# Fitting a minibinder to a STAS domain

The starting design is a helical minibinder of 72 residues that rests mainly its first, second and fifth helices against a STAS domain-containing protein from Alphaproteobacteria.

Target sequence: MPIRFEDRTARFEGACTVEEAIPLAEWLCAMEEPRLDLGGCTALHTALLQVLLAAGRPIAVPPEDAFLKGWVMPVLRGACPA

Starting design: SERELFARWVRGLKEEGPAALKAFRGLDPNDSIDEIIRRLRESDSSAAQIAAEVIERAPDKAEEIIHMILPN

Predicted structure:
């Protein structure tokens, strides 16, 4: 179960795929102060990336994965409302 | 640079939205990287075409990028 929703936290674990996109989008719409924890995320499908880009919410815990940290996070941060 | 091209691809995904995902649904995870690149280049989606260019320009990140577009 790649994304666990625990109170105000969405915890990403392992390879997060397209199947998680609708649950994540619905949760983000309902959550007033979401906490996005990507610390355990090792892969992020473009469908999820689009959801995160559209929501524009800050990432509370960045991924440790080298590709996600080095390549994806800078673009996700830069695409949010400046 | 390859990082700048990747960033342009992600911004294109944001702007194109669900249409880009449609282009990725036709890809076969059992195909070779060369075949995946060819199908991406043949797509009408600008984001798919840029994805092919990123994969070719950053071959050491091809597995990671392909993993982002294939439904595994």
């Amino acid at each position: 179960m790649p994304i666990r929703f625990e109170d105000r936290t969405a915890r990403f674990e392992g390879a997060c795929t397209v199947e998680e996109a609708i649950p994540l989008a619905e949760w983000l719409c309902a959550m007033e102060e979401p906490r996005l924890d990507l610390g355990g995320c090792t892969a992020l499908h473009t469908a999820l990336l689009q959801v995160l880009l559209a929501a524009g919410r800050p990432i509370a815990v960045p991924p440790e994965d080298a590709f996600l940290k080095g390549w994806v996070m800078p673009v996700l941060r830069g695409a949010c409302p400046a | 640079s390859e990082r700048e091209l990747f960033a342009r691809w992600v911004r294109g995904l944001k702007e194109e939205g669900p249409a880009a995902l449609k282009a990725f649904r036709g890809l076969d995870p059992n195909d070779s990287i060369d075949e995946i690149i060819r199908r991406l280049r043949e797509s009408d989606s600008s984001a798919a075409q840029i994805a092919a260019e990123v994969i070719e320009r950053a071959p050491d990140k091809a597995e990671e990028i392909i993993h982002m577009i294939l439904p595994n």

On helix 1, the binder's F6 meets target F67, W71, V72 and V75, while the backbone at its L13 and G17 hydrogen-bonds to target Q50. Helix 2 lies against target T46, A47 and Q50, and helix 5 reaches target H45, T46 and F67.

All structures and binding effects here are inferred by computation, not observed. Each round alters the working design, the best so far. Target residues are labelled as such, and all others belong to the binder.

## Around target W71 and H45

Problem 1. E2, on helix 1, rests against target W71. Does E2D sacrifice predicted binding strength?

Solution. No, predicted strength is about the same, and the working design keeps E2. The shorter D2 still reaches target W71, suggesting that either acid serves, although R3 loses its hydrogen bond to the backbone of target G70.

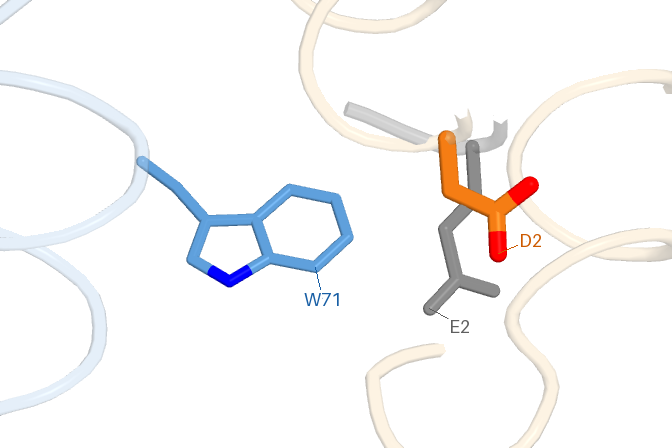
E2D beside target W71, with the old side chain in gray, the new one in orange and the target in blue. Throughout, dashed lines are the polar contacts of just the one model drawn; a bond that most other predictions lack is treated as absent in the text.

Problem 2. A58, in a loop, grazes target W71. Is the A58F variant expected to bind less or more avidly than the working design?

Solution. Less avidly in the prediction, so A58 stays. F58 makes no lasting target contact, so its ring may add bulk without finding a partner.

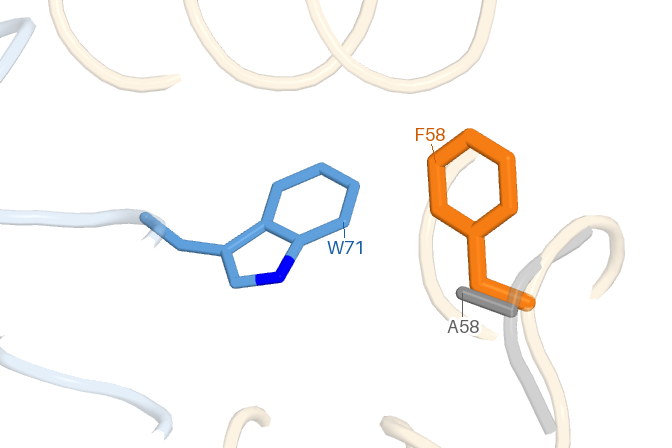
A58F with target W71.

Problem 3. V54, on helix 4, has no stable target contact, and P71, in the tail, only brushes target H45. How does V54F/P71L compare with the working design in predicted affinity?

Solution. It outperforms the working design, and both substitutions carry forward. F54 meets target W71, while L71 lies against target T17, A43, L44 and H45 and forms a backbone hydrogen bond to that histidine. M68 gains target V72 but loses its packing and one hydrogen bond at target T46, and V10 leaves target L49. Added nonpolar surface and a tail freed from proline's rigid ring could both help, but neither substitution is tested alone.

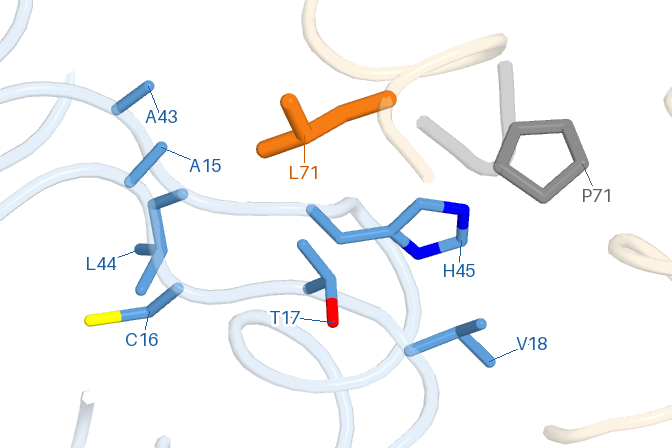
P71L among target T17, A43, L44, H45 and their neighbors.

Problem 4. V10, on helix 1, touches target L53 and V75, and E64, on helix 5, touches target F67. Does V10T/E64H give up modelled binding strength?

Solution. No, modelled strength is roughly preserved, and neither substitution is adopted. H64 still meets target F67, while T10 keeps only target V75. Threonine's resemblance to valine in shape may soften the change.

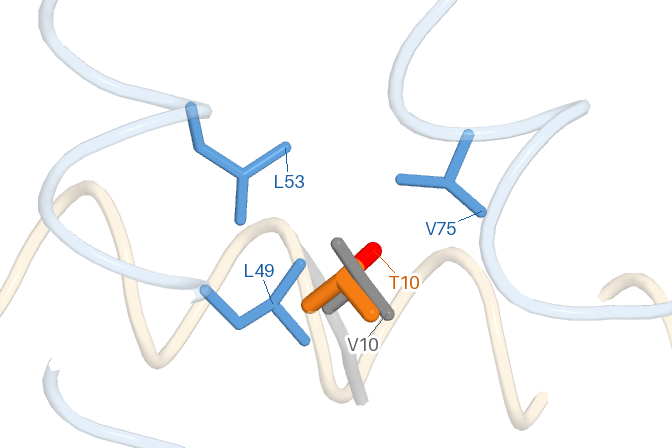
V10T with target L49, L53 and V75.

## Along helix 1 and the following loop

Problem 5. G17, in the loop after helix 1, hydrogen-bonds through its backbone to target Q50. Would you expect G17S to bind less or more avidly?

Solution. Far less avidly, by the computation, so G17 remains. The variant has no reliable placement on the target. Glycine allows backbone angles and close approaches that serine disfavors, and this turn may need them.

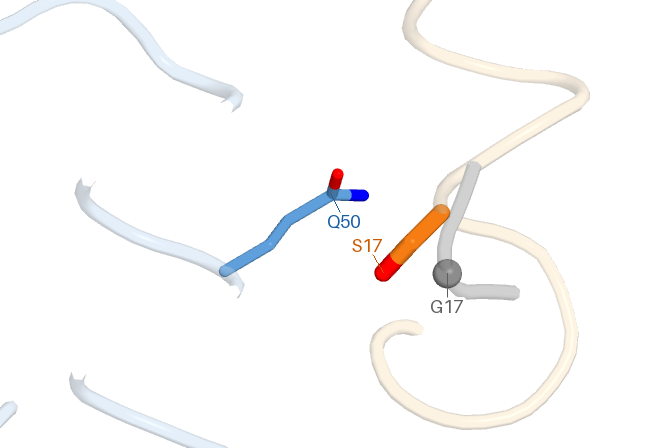
G17S near target Q50, with the variant laid onto the earlier design's pose.

Problem 6. F6 sits among target F67, W71, V72 and V75. How does the computed affinity of F6M compare with that of the working design?

Solution. It falls far short, and F6 stays. No trustworthy bound structure emerges. Methionine is hydrophobic too, but its flexible chain probably fills this aromatic patch less well than a flat phenyl ring.

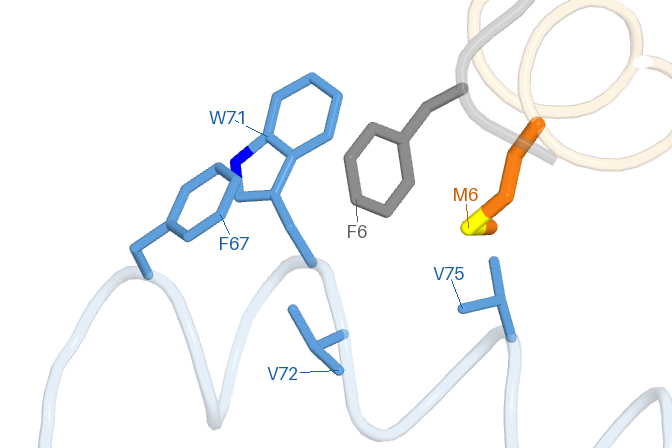
F6M overlaid on the earlier pose, with target F67, W71, V72 and V75.

Problem 7. E4, on helix 1, has no persistent target contact. Does E4R cost any predicted binding strength?

Solution. No, predicted strength improves, and R4 joins the working design. It has no persistent contact either, though F24 regains its packing against target T46. The contacts do not readily explain the gain, which might reflect the change in charge.

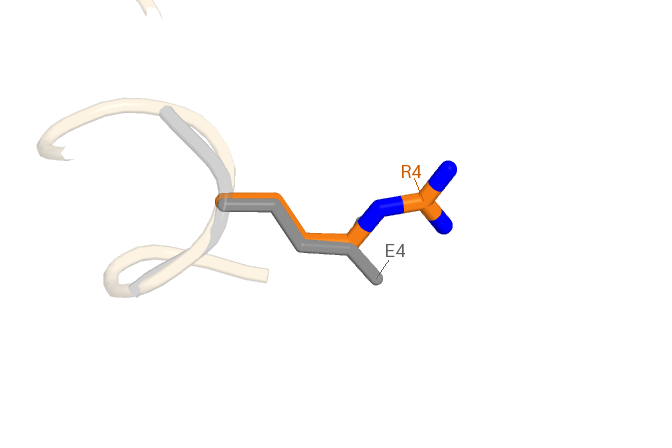
E4R, with no target residue near enough to draw.

Problem 8. L13, on helix 1, leans on target T46, and its backbone hydrogen-bonds to target Q50. Is L13D predicted to bind less or more avidly?

Solution. Far less avidly, the prediction says, and L13 is retained. The variant cannot be placed with confidence. A plausible cause is the cost of stripping water from a short, charged side chain at the interface.

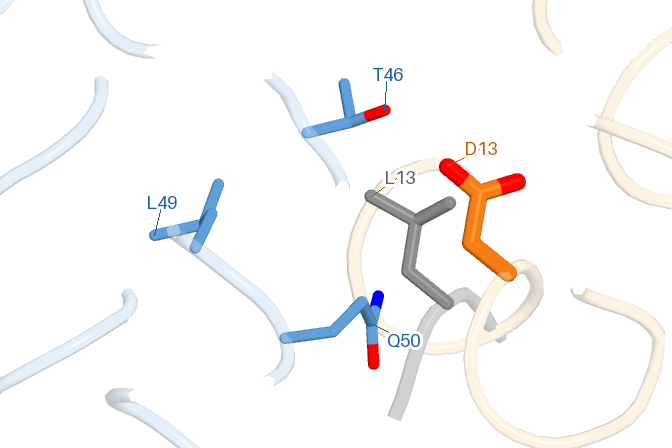
L13D with target T46, L49 and Q50.

Problem 9. F6 occupies the patch around target F67 and W71, while L21, on helix 2, touches target T46, A47 and Q50. Where does F6L/L21S stand against the working design in modelled affinity?

Solution. Far below it, and the pair is discarded. There is no convincing bound arrangement. Both substitutions remove nonpolar surface, which likely matters, but their shares of the loss are unknown.

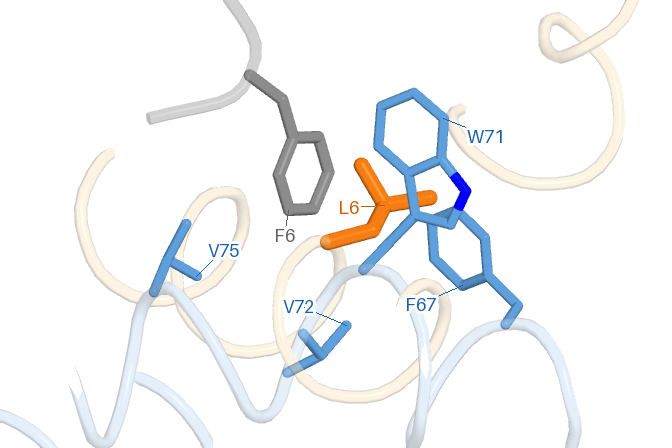
F6L superimposed on the earlier pose, with target F67, W71, V72 and V75.

Problem 10. F6 still contacts target F67, W71, V72 and V75. Does F6V sacrifice computed binding strength?

Solution. Yes, computed strength drops sharply, and F6 is kept. The variant's position on the target is uncertain. Valine is probably too short to span the patch, and its branching near the backbone also suits helices poorly.

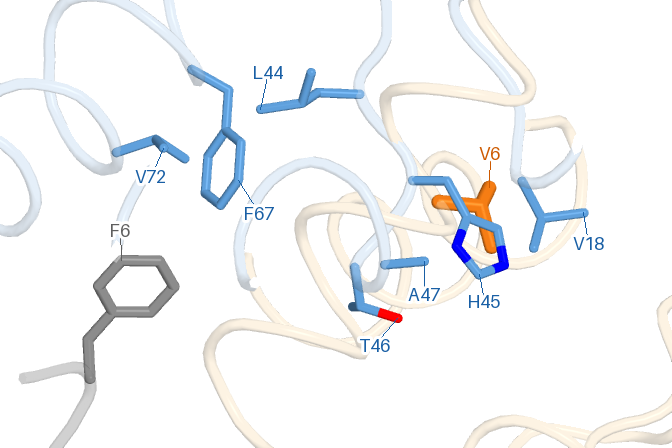
F6V laid onto the earlier pose, with target residues including H45, T46, F67 and V72.

## Facing target T46 and the aromatic patch

Problem 11. F24, on helix 2, presses against target T46, and the terminal N72 skims target T17 and V18. Is F24Y/N72K expected to bind less or more avidly?

Solution. The expectation is far weaker binding, so neither substitution is kept. Y24 still meets target T46, K72 skims only target T17, and E2 parts from target W71. These modest shifts do not explain so large a loss. A poorly accommodated hydroxyl or the new charge could be responsible.

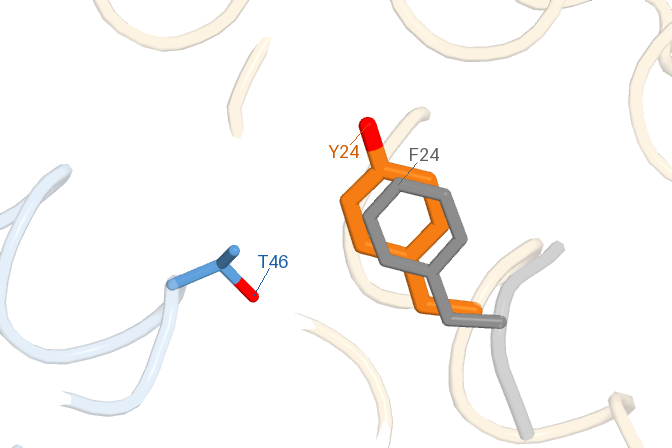
F24Y beside target T46.

Problem 12. E2 and R3 touch target W71, R3 hydrogen-bonds to the backbone of target G70, and F6 fills the adjoining patch. How does E2P/R3E/F6W compare with the working design in predicted affinity?

Solution. It falls far short and is set aside. P2 hardly reaches target W71, and E3 touches it but lacks arginine's hydrogen bond. W6 keeps target F67, W71 and V72 and bonds to the backbone of target W71, yet misses target V75. L13 and F24 lose their packing on target T46 and F54 loses target W71, although L13 and M68 gain other contacts. The larger ring may shift the binder, but any of the three substitutions could contribute.

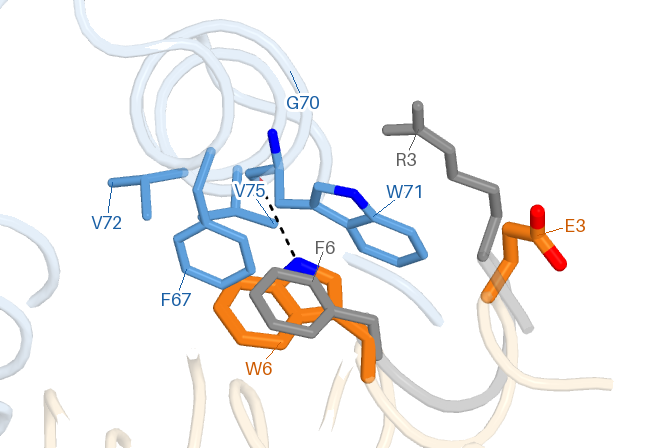
F6W and R3E with target F67, G70, W71, V72 and V75.

## Helix 5 and its neighbors at the interface

Problem 13. E64 lies against target F67. Does E64D weaken predicted binding?

Solution. No, predicted strength is about level, and E64 stays. D64 holds the same contact, and M68 adds target L49. Together with round 4, this suggests that position 64 accepts varied side chains.

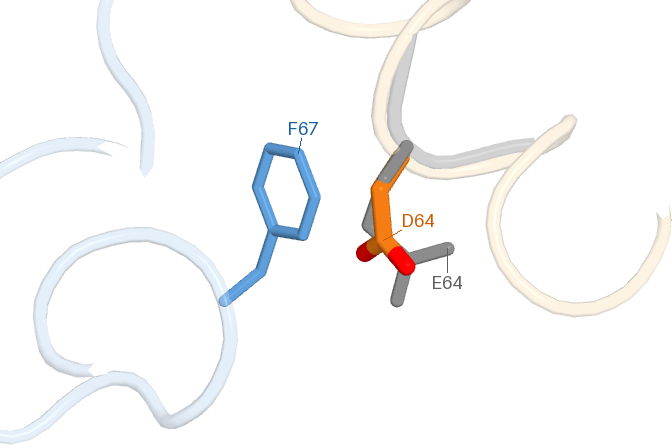
E64D next to target F67.

Problem 14. L70, at the end of helix 5, makes no sustained target contact. Is L70T modelled to bind less or more avidly?

Solution. More avidly in the model, so T70 carries forward. It only grazes target H45, while E2 loses target W71 and F24 loses target T46. The contacts leave the gain unexplained, though a smaller, polar residue may suit this helix end.

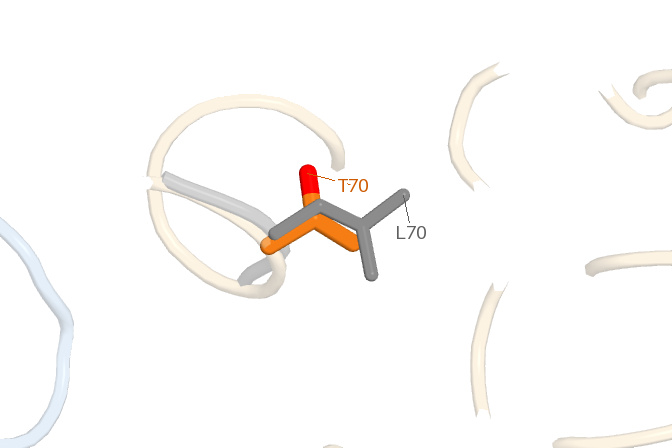
L70T, with no target residue close enough to show.

Problem 15. With T70 in place, F6 again touches target F67, W71, V72 and V75. How does F6V compare with this working design in computed affinity?

Solution. It falls short, and F6 remains. This time the variant can be placed, and V6 reaches target F67 and W71 but not target V72 or V75. M68 trades target V72 for target F67 and L68, and E2 regains target W71. The loss is milder than in round 10, but both results fit the idea that valine underfills the patch.

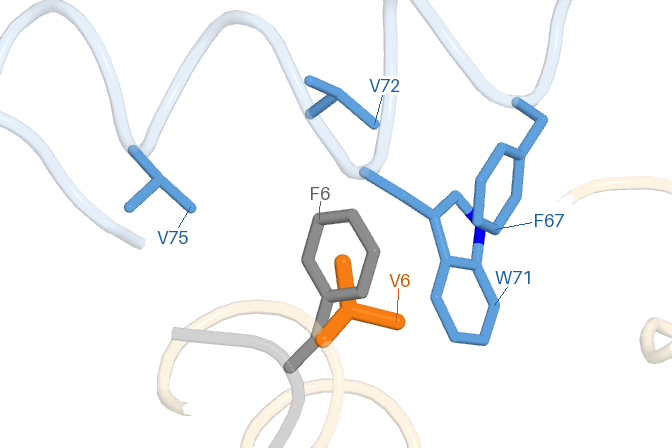
F6V with target F67, W71, V72 and V75.

Problem 16. L13 touches target T46 and bonds through its backbone to target Q50. F54 rests on target W71, and H67, on helix 5, scarcely reaches target A43. Does L13Q/F54L/H67R sacrifice predicted binding strength?

Solution. No, predicted strength improves, and all three are adopted. Q13 both contacts and hydrogen-bonds to target T46, R67 settles against target A43, and L54 has no steady contact. V10 gains target L49 and takes up a backbone hydrogen bond to target Q50 as position 13 loses its own. W9 leaves target T46, and V10 and K14 leave target L53. Glutamine, longer than aspartate and uncharged, may offer a polar partner without the cost of burying a charge, though the gain cannot be assigned to one substitution.

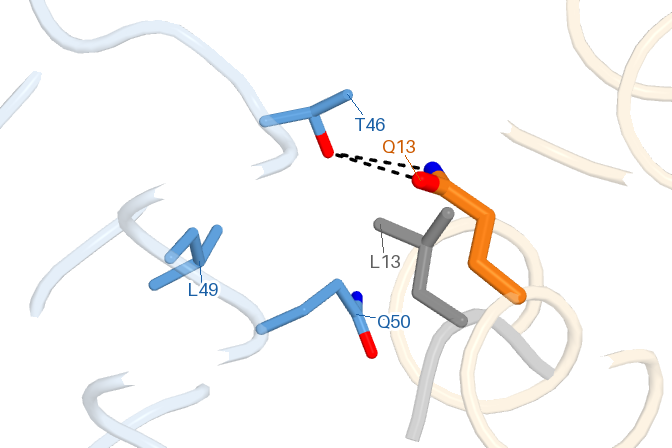
L13Q with target T46, L49 and Q50.

## The whole interface

The best design overall comes from round 16 and differs from the start by E4R/L13Q/V54L/H67R/L70T/P71L. It is predicted to bind far better than the starting design, and its interface is modelled with confidence.

Final design: SERRLFARWVRGQKEEGPAALKAFRGLDPNDSIDEIIRRLRESDSSAAQIAAELIERAPDKAEEIIRMITLN

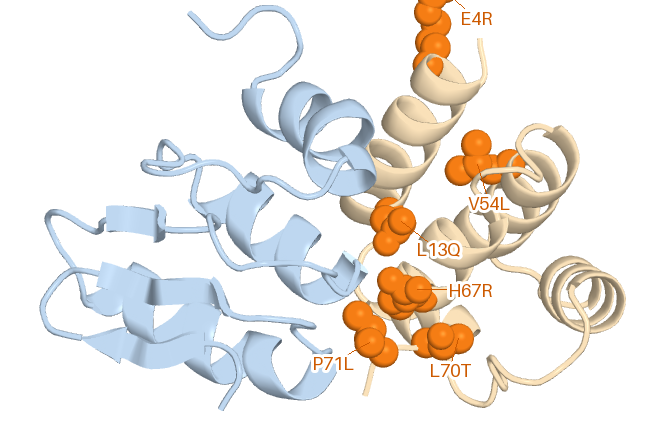
The final complex, with the target in pale blue, the binder in pale orange and side chains that differ from the start as orange spheres.

The predictions favor phenylalanine at position 6, spanning target F67, W71, V72 and V75, with R3 bonding to the backbone of target G70 nearby. They also favor glycine at 17. Around target T46, the preferred designs have an uncharged leucine or glutamine at 13, nonpolar L21 and F24, and M68 supplying both packing and a backbone hydrogen bond. Leucine at 71 extends the interface across target A15, T17, A43, L44 and H45 and pairs its backbone with that of target V18, while R67 adds contact with target A43. Arginine at 4 and threonine at 70 are favored despite little or no direct contact, and position 64 appears tolerant.

The predictions argue against methionine or valine at 6, aspartate at 13, serine at 17 and phenylalanine at 58. They also disfavor F6L/L21S, F24Y/N72K and E2P/R3E/F6W, each judged only as a combination.